# Nanobody substitutions against a Nitrobacter DUF3658 domain-containing protein

Target sequence, possibly a single domain of the protein: MITEANLQLEPHDDLNRIILSFVRSDWRKVAFVVGSVLHWYEDRQIKMDDQEIMKKILALIDTKKIESQGDILDWKRSEVRVVQSDS

Starting nanobody: QVQLQESGGGLVQTGGSLRLSCKASGRDFDDYSMAWSRQAPGKQREFVASIMALLGFTYYSGSVKGRFTVSRDNAKETVYLQMNDLKPEDSAVYYCAARRFFFSLRDLEYFDYWGRGTQVTVSS

The site centres on a target helix bearing A31, F32, V34, G35, L38, H39 and E42, with D50, W75 and K76 nearby. At the start, the binder's CDR2 lays M52, L55, F57 and Y59 along this helix. Its CDR3 sets F102 against the helix and F101 against target W75 and K76. Binder D31 and R106 form salt bridges with target K76 and E42, respectively.

All structures and binding outcomes here are computer predictions, reflecting a model's assessment of the interface rather than measurements. Each step modifies the current lead, the best design so far, and its substitutions are carried forward only where stated. Numbering is sequential along each chain and follows no antibody scheme.

## CDR2 and the neighbouring loops

Step 1. What does F57R do in CDR2?

Prediction: The modelled interface deteriorates sharply. Binder F57 rests against target H39, whereas the arginine variant has no reliable docked position. A flexible, charged side chain is probably a poor replacement for a ring against the histidine.

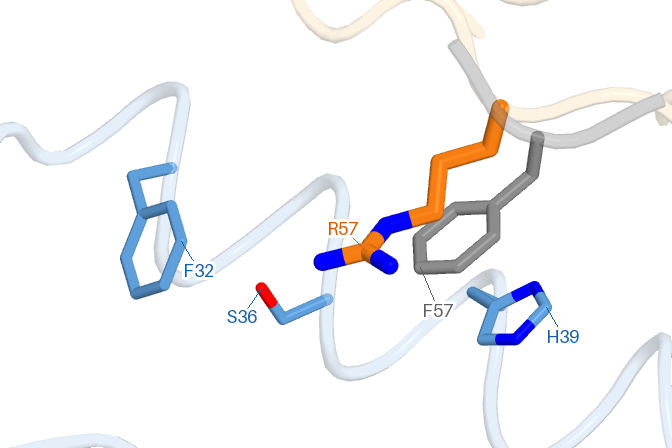
F57R near target F32, S36 and H39, with the old side chain gray, the new one orange and target residues blue. Each close-up shows one of several predicted models, with close polar atoms joined by dashes; the text follows the consensus of the predictions, so the two can differ.

Step 2. How does D28Y+L55A fare?

Prediction: It brings a large deterioration. Binder D28 in CDR1 has no stable partner, while L55 covers target F32 and G35. The variant cannot be placed with confidence. Shortening the leucine may remove useful nonpolar contact, but neither substitution is tested alone.

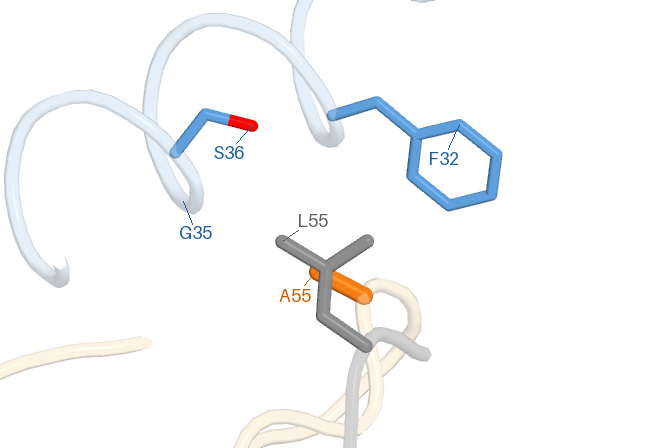
L55A beside target F32, G35 and S36.

Step 3. What follows from F101V in CDR3?

Prediction: The modelled interface deteriorates. Binder F101 lies against target W75 and K76, and with valine the binding geometry is uncertain. Valine is hydrophobic too, but may be too short to span these residues.

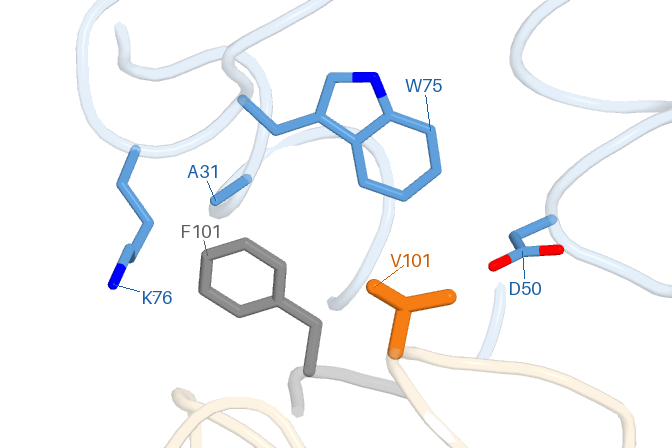
F101V with target A31, D50, W75 and K76.

Step 4. What is the effect of Y59R in CDR2?

Prediction: The deterioration is severe. Binder Y59 hydrogen-bonds to target H39 and leans on H39 and E42. Arginine could in principle pair with the glutamate, yet no dependable complex emerges, suggesting that the ring's fit matters more than opposite charge.

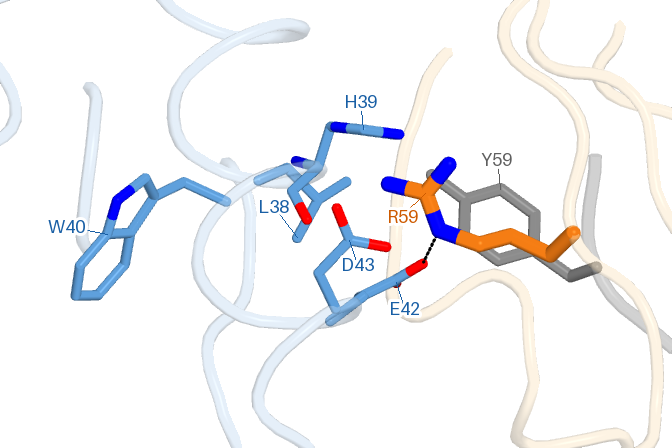
Y59R near target L38, H39, W40, E42 and D43.

Step 5. How does the binder respond to F101Q?

Prediction: Its modelled interface deteriorates. Glutamine replaces the ring beside target W75 and K76, leaving the docking unresolved. Together with the valine result, this points to a preference for a broad aromatic surface.

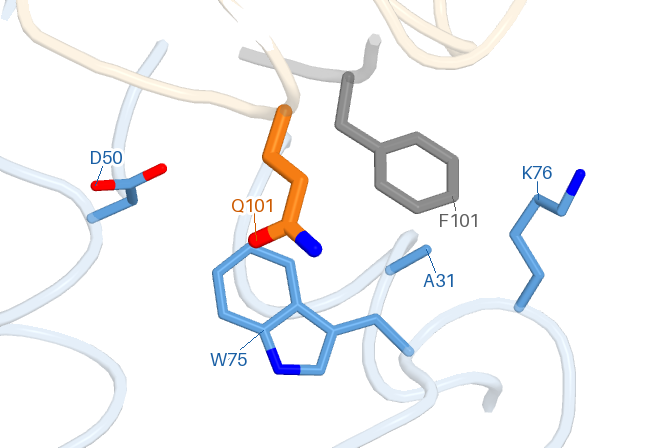
F101Q with target A31, D50, W75 and K76.

## Around target E42

Step 6. What happens with S104K in CDR3?

Prediction: The modelled interface deteriorates. Binder S104 only grazes target E42, and the lysine variant finds no convincing placement. There may be too little room for a long side chain, despite the nearby acid.

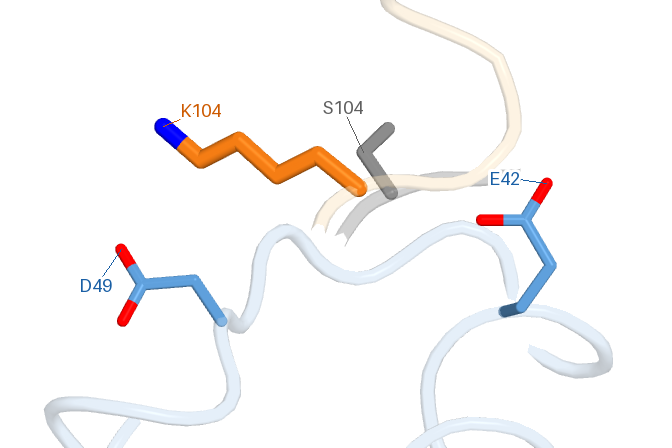
S104K near target E42 and D49.

Step 7. What does D107Q do in the same loop?

Prediction: The modelled interface improves, and this variant becomes the current lead. Neither residue at binder position 107 touches the target consistently, but the backbone of binder L105 gains a hydrogen bond to target E42. Removing a negative charge may help the loop settle against an acidic surface.

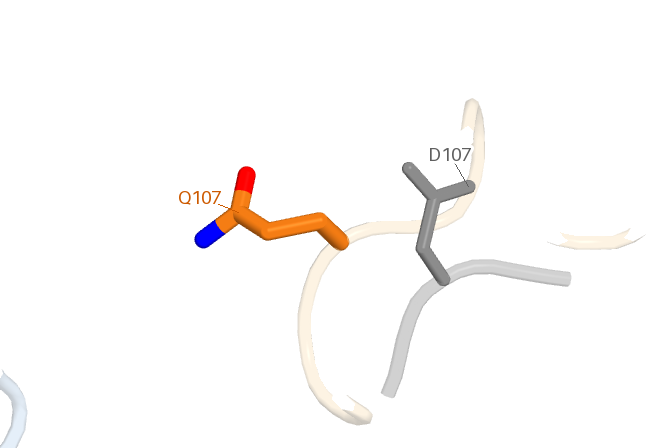
D107Q, with no target residue close enough to be drawn.

Step 8. How does S104G fare?

Prediction: It makes the modelled interface deteriorate. In the current lead, binder S104 hydrogen-bonds to target E42 and the backbone of M48. Glycine merely brushes E42, so the missing hydroxyl and extra flexibility are plausible causes.

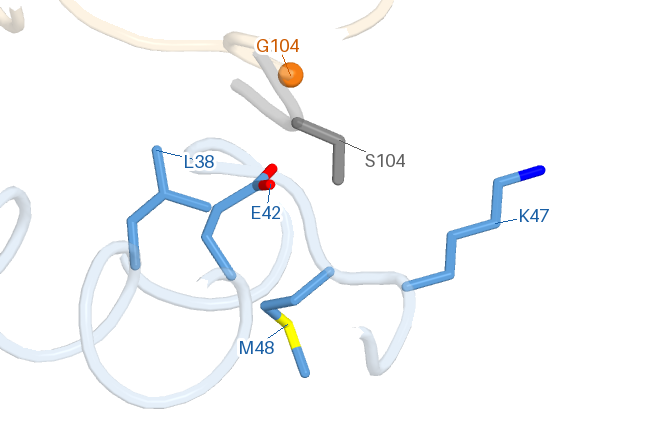
S104G among target L38, E42, K47 and M48.

Step 9. What comes of Y59N?

Prediction: The modelled interface deteriorates. The tyrosine's packing and hydrogen bond give way to faint contact with target H39 and E42, and binder R106 loses its salt bridge to E42. Asparagine can form hydrogen bonds but seems to lack the reach.

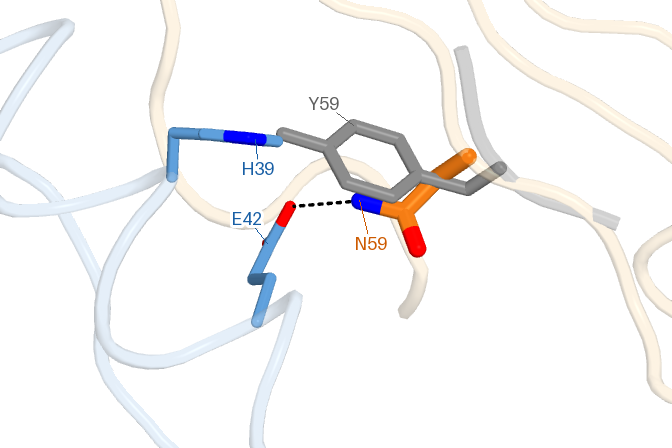
Y59N beside target H39 and E42.

## The target's G35 patch and D50

Step 10. What does F102N do in CDR3?

Prediction: The modelled interface deteriorates greatly. Binder F102 covers target A31, V34, G35, L38 and W75, while the variant has no trustworthy bound arrangement. A small polar amide probably cannot fill this nonpolar patch.

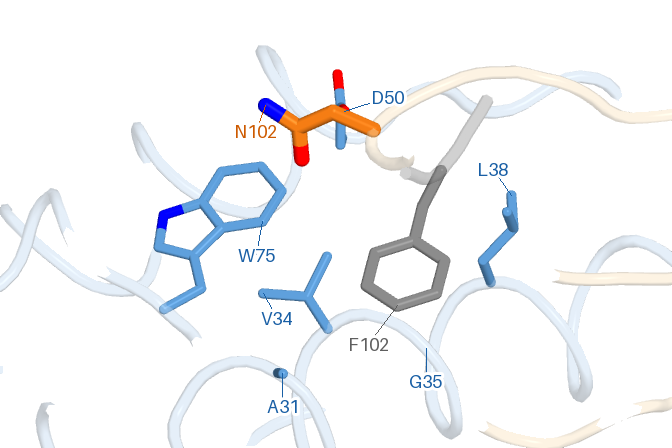
F102N laid onto the earlier design's pose, with target A31, V34, G35, L38, D50 and W75.

Step 11. What is the effect of M52L in CDR2?

Prediction: A steep deterioration follows. Binder M52 fits against target G35, L38 and H39, and with leucine the complex is poorly defined. Both are hydrophobic, so methionine's flexible, unbranched shape may be what counts.

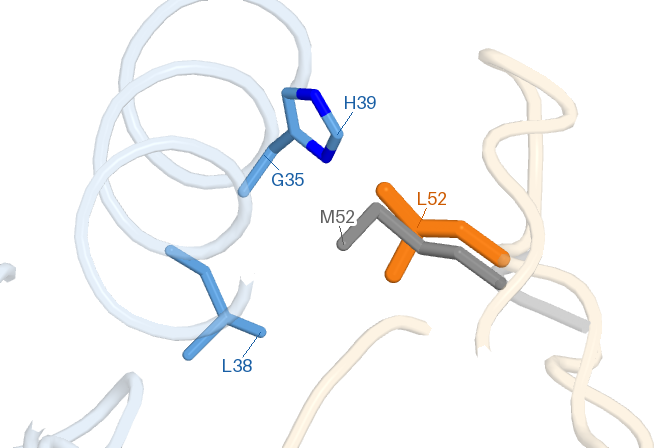
M52L against target G35, L38 and H39.

Step 12. How does the binder respond to F103P in CDR3?

Prediction: The modelled interface improves greatly, and F103P joins D107Q in the current lead. The phenylalanine only skims target L38, M48, D49 and D50, and proline touches these and E42 just as lightly.

The gains appear nearby. Binder R99 forms a salt bridge with target D50, the backbone of binder F102 hydrogen-bonds to that same aspartate, and binder L105 settles against target E42. Proline restricts the backbone and may hold the loop in a shape that presents its neighbours well.

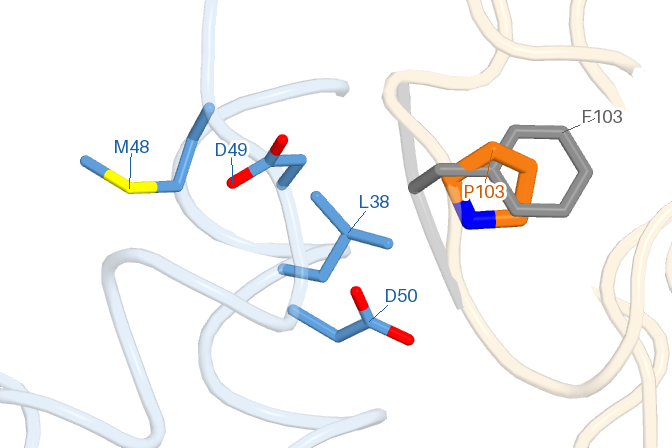
F103P near target L38, M48, D49 and D50.

Step 13. What happens with M52Q?

Prediction: The modelled interface deteriorates. Glutamine stays against target G35 and hydrogen-bonds to its backbone, but gives up methionine's packing with L38 and H39. Binder Y110 also loses a hydrogen bond to target K47. The new polar contact apparently does not repay these losses.

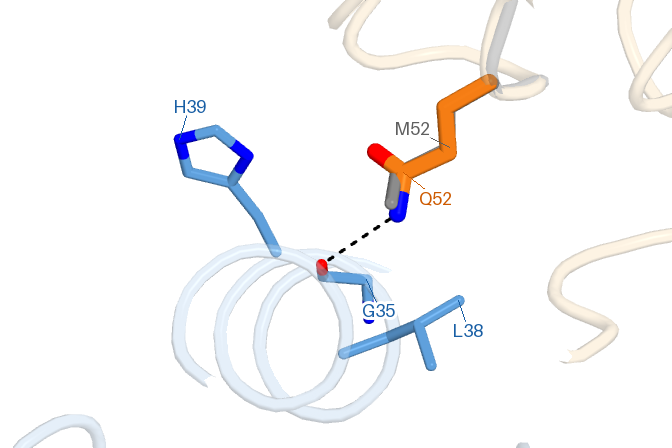
M52Q against target G35, L38 and H39.

Step 14. What follows from F102H?

Prediction: The deterioration is large. Histidine keeps contact with target V34 and G35 and hydrogen-bonds to the A31 backbone, but loses phenylalanine's packing with L38, D50 and W75 and its backbone bonds to D50. Binder L105 and R106 also stop packing against target E42 and Q45, respectively. A smaller, more polar ring seems insufficient here.

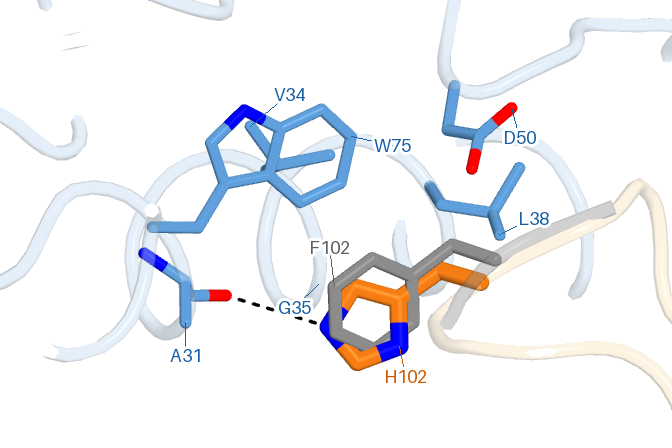
F102H among target A31, V34, G35, L38, D50 and W75.

## The target helix and its charged flanks

Step 15. How does M52L+R106E fare?

Prediction: The modelled interface deteriorates sharply. Binder M52 contacts target G35, L38 and H39, while binder R106 pairs with target E42 and lies against Q45. The variant cannot be docked reliably. Glutamate could repel E42, but M52L alone has a similar effect in step 11, so the share due to R106E is unknown.

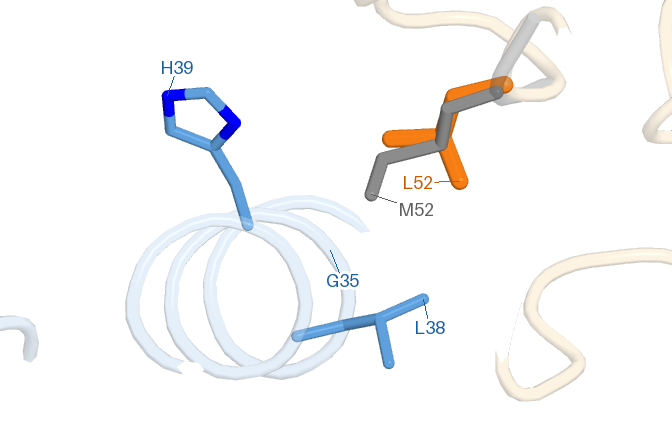
M52L beside target G35, L38 and H39.

Step 16. What comes of Y59H+Y110R, in CDR2 and CDR3?

Prediction: Together they cause a major deterioration. Binder H59 retains the tyrosine's contacts with target H39 and E42. At binder position 110, a salt bridge to target D49 replaces packing against K47 and D49 and a hydrogen bond to K47.

Binder F102 also loses its bond to the backbone of target D50, and binder L105 its packing with target L38. CDR3 may have shifted, though neither substitution can be singled out.

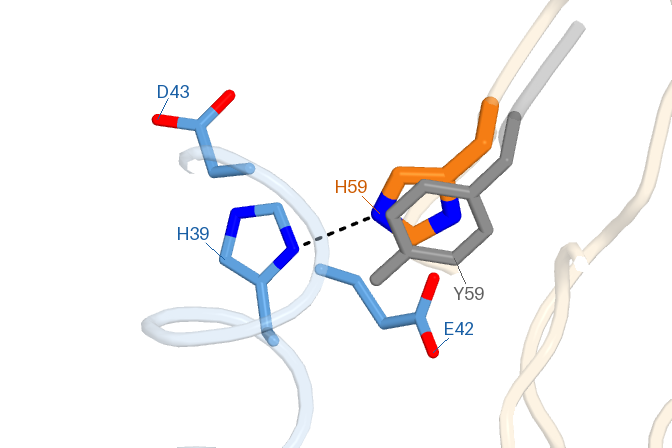
Y59H near target H39, E42 and D43.

Step 17. What does F57Y+L105M do?

Prediction: The modelled interface improves, and both substitutions enter the current lead. Binder Y57 rests on target H39 as phenylalanine does. Binder M105 keeps leucine's packing against target L38 and E42 and its backbone hydrogen bond to E42. These unchanged contacts do not explain the gain.

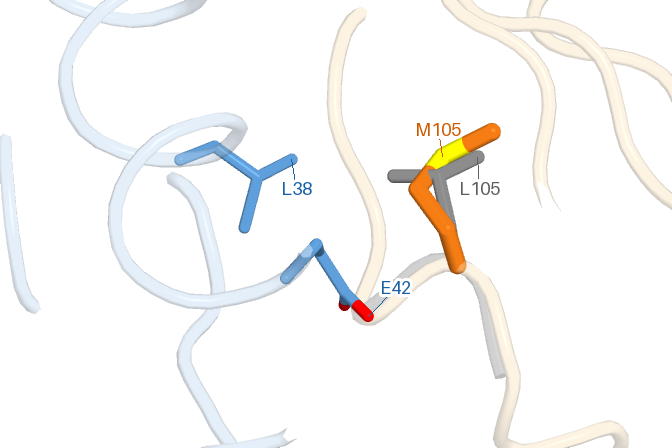
L105M beside target L38 and E42.

Step 18. What is the effect of the reversion Y57F?

Prediction: The modelled interface holds about level, and the current lead keeps Y57. Either ring lies against target H39. The hydroxyl thus appears dispensable, pointing to L105M as the source of the preceding gain.

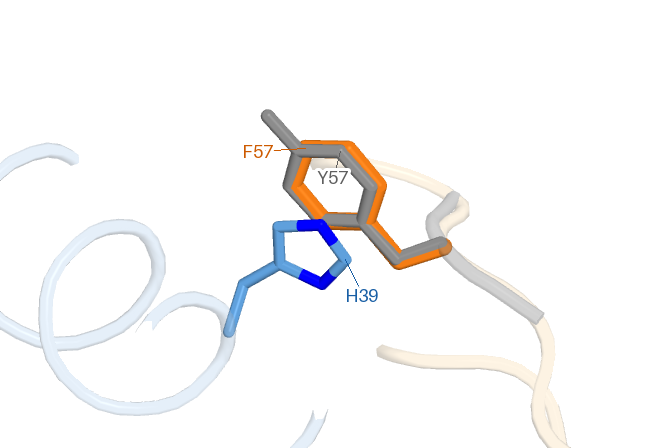
Y57F next to target H39.

Step 19. What happens with D30E+F102M, in CDR1 and CDR3?

Prediction: The modelled interface rates much the same, so neither substitution is kept. Binder D30 has no regular partner, whereas E30 forms a salt bridge with target K76. Binder M102 preserves packing with target V34, G35, L38 and D50 and the backbone bonds to D50, but loses A31 and W75. Binder L55 gains contact with target F32. Methionine may be an adequate hydrophobic stand-in, or the gains may conceal its cost.

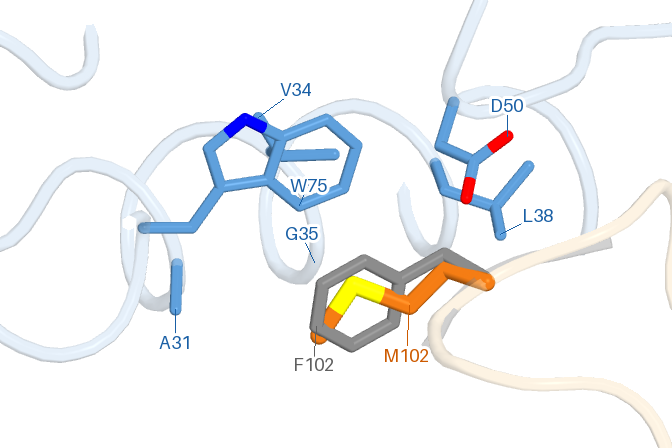
F102M among target A31, V34, G35, L38, D50 and W75.

## The whole interface

The best design carries F57Y+F103P+L105M+D107Q. Its interface is confidently modelled and greatly improved over the start.

Final nanobody: QVQLQESGGGLVQTGGSLRLSCKASGRDFDDYSMAWSRQAPGKQREFVASIMALLGYTYYSGSVKGRFTVSRDNAKETVYLQMNDLKPEDSAVYYCAARRFFPSMRQLEYFDYWGRGTQVTVSS

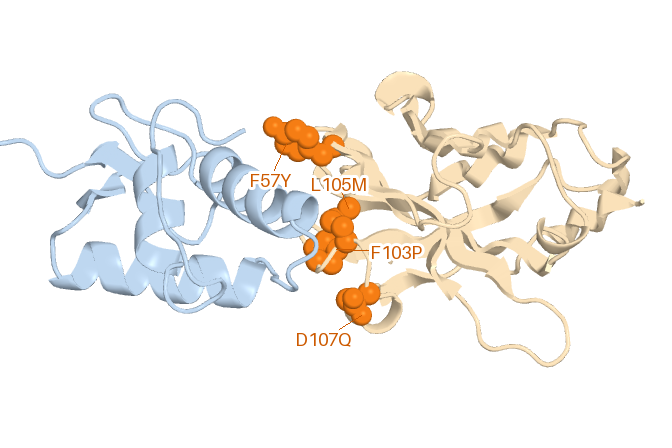
The final complex, with the target pale blue, the binder pale orange and side chains that differ from the start as orange spheres.

Along the target helix, the predictions favor a large hydrophobic residue at binder position 102, with phenylalanine best supported. They also favor methionine at binder positions 52 and 105 beside target L38, and, against target H39, phenylalanine or tyrosine at 57 and tyrosine at 59. Binder F101 supplies the broad surface that target W75 and K76 seem to prefer.

Around this core, binder D31, R99 and R106 pair with target K76, D50 and E42, respectively, and binder Y110 covers target K47 and D49. Proline at binder position 103 and glutamine at 107 appear to help indirectly, by positioning CDR3, while serine at 104 is preferred to lysine or glycine.

The predictions argue against small or polar replacements at binder positions 101 and 102, leucine or glutamine at 52, arginine at 57 or 59, and asparagine at 59. On this surface, they favor keeping broad packing over trading it for a new polar contact.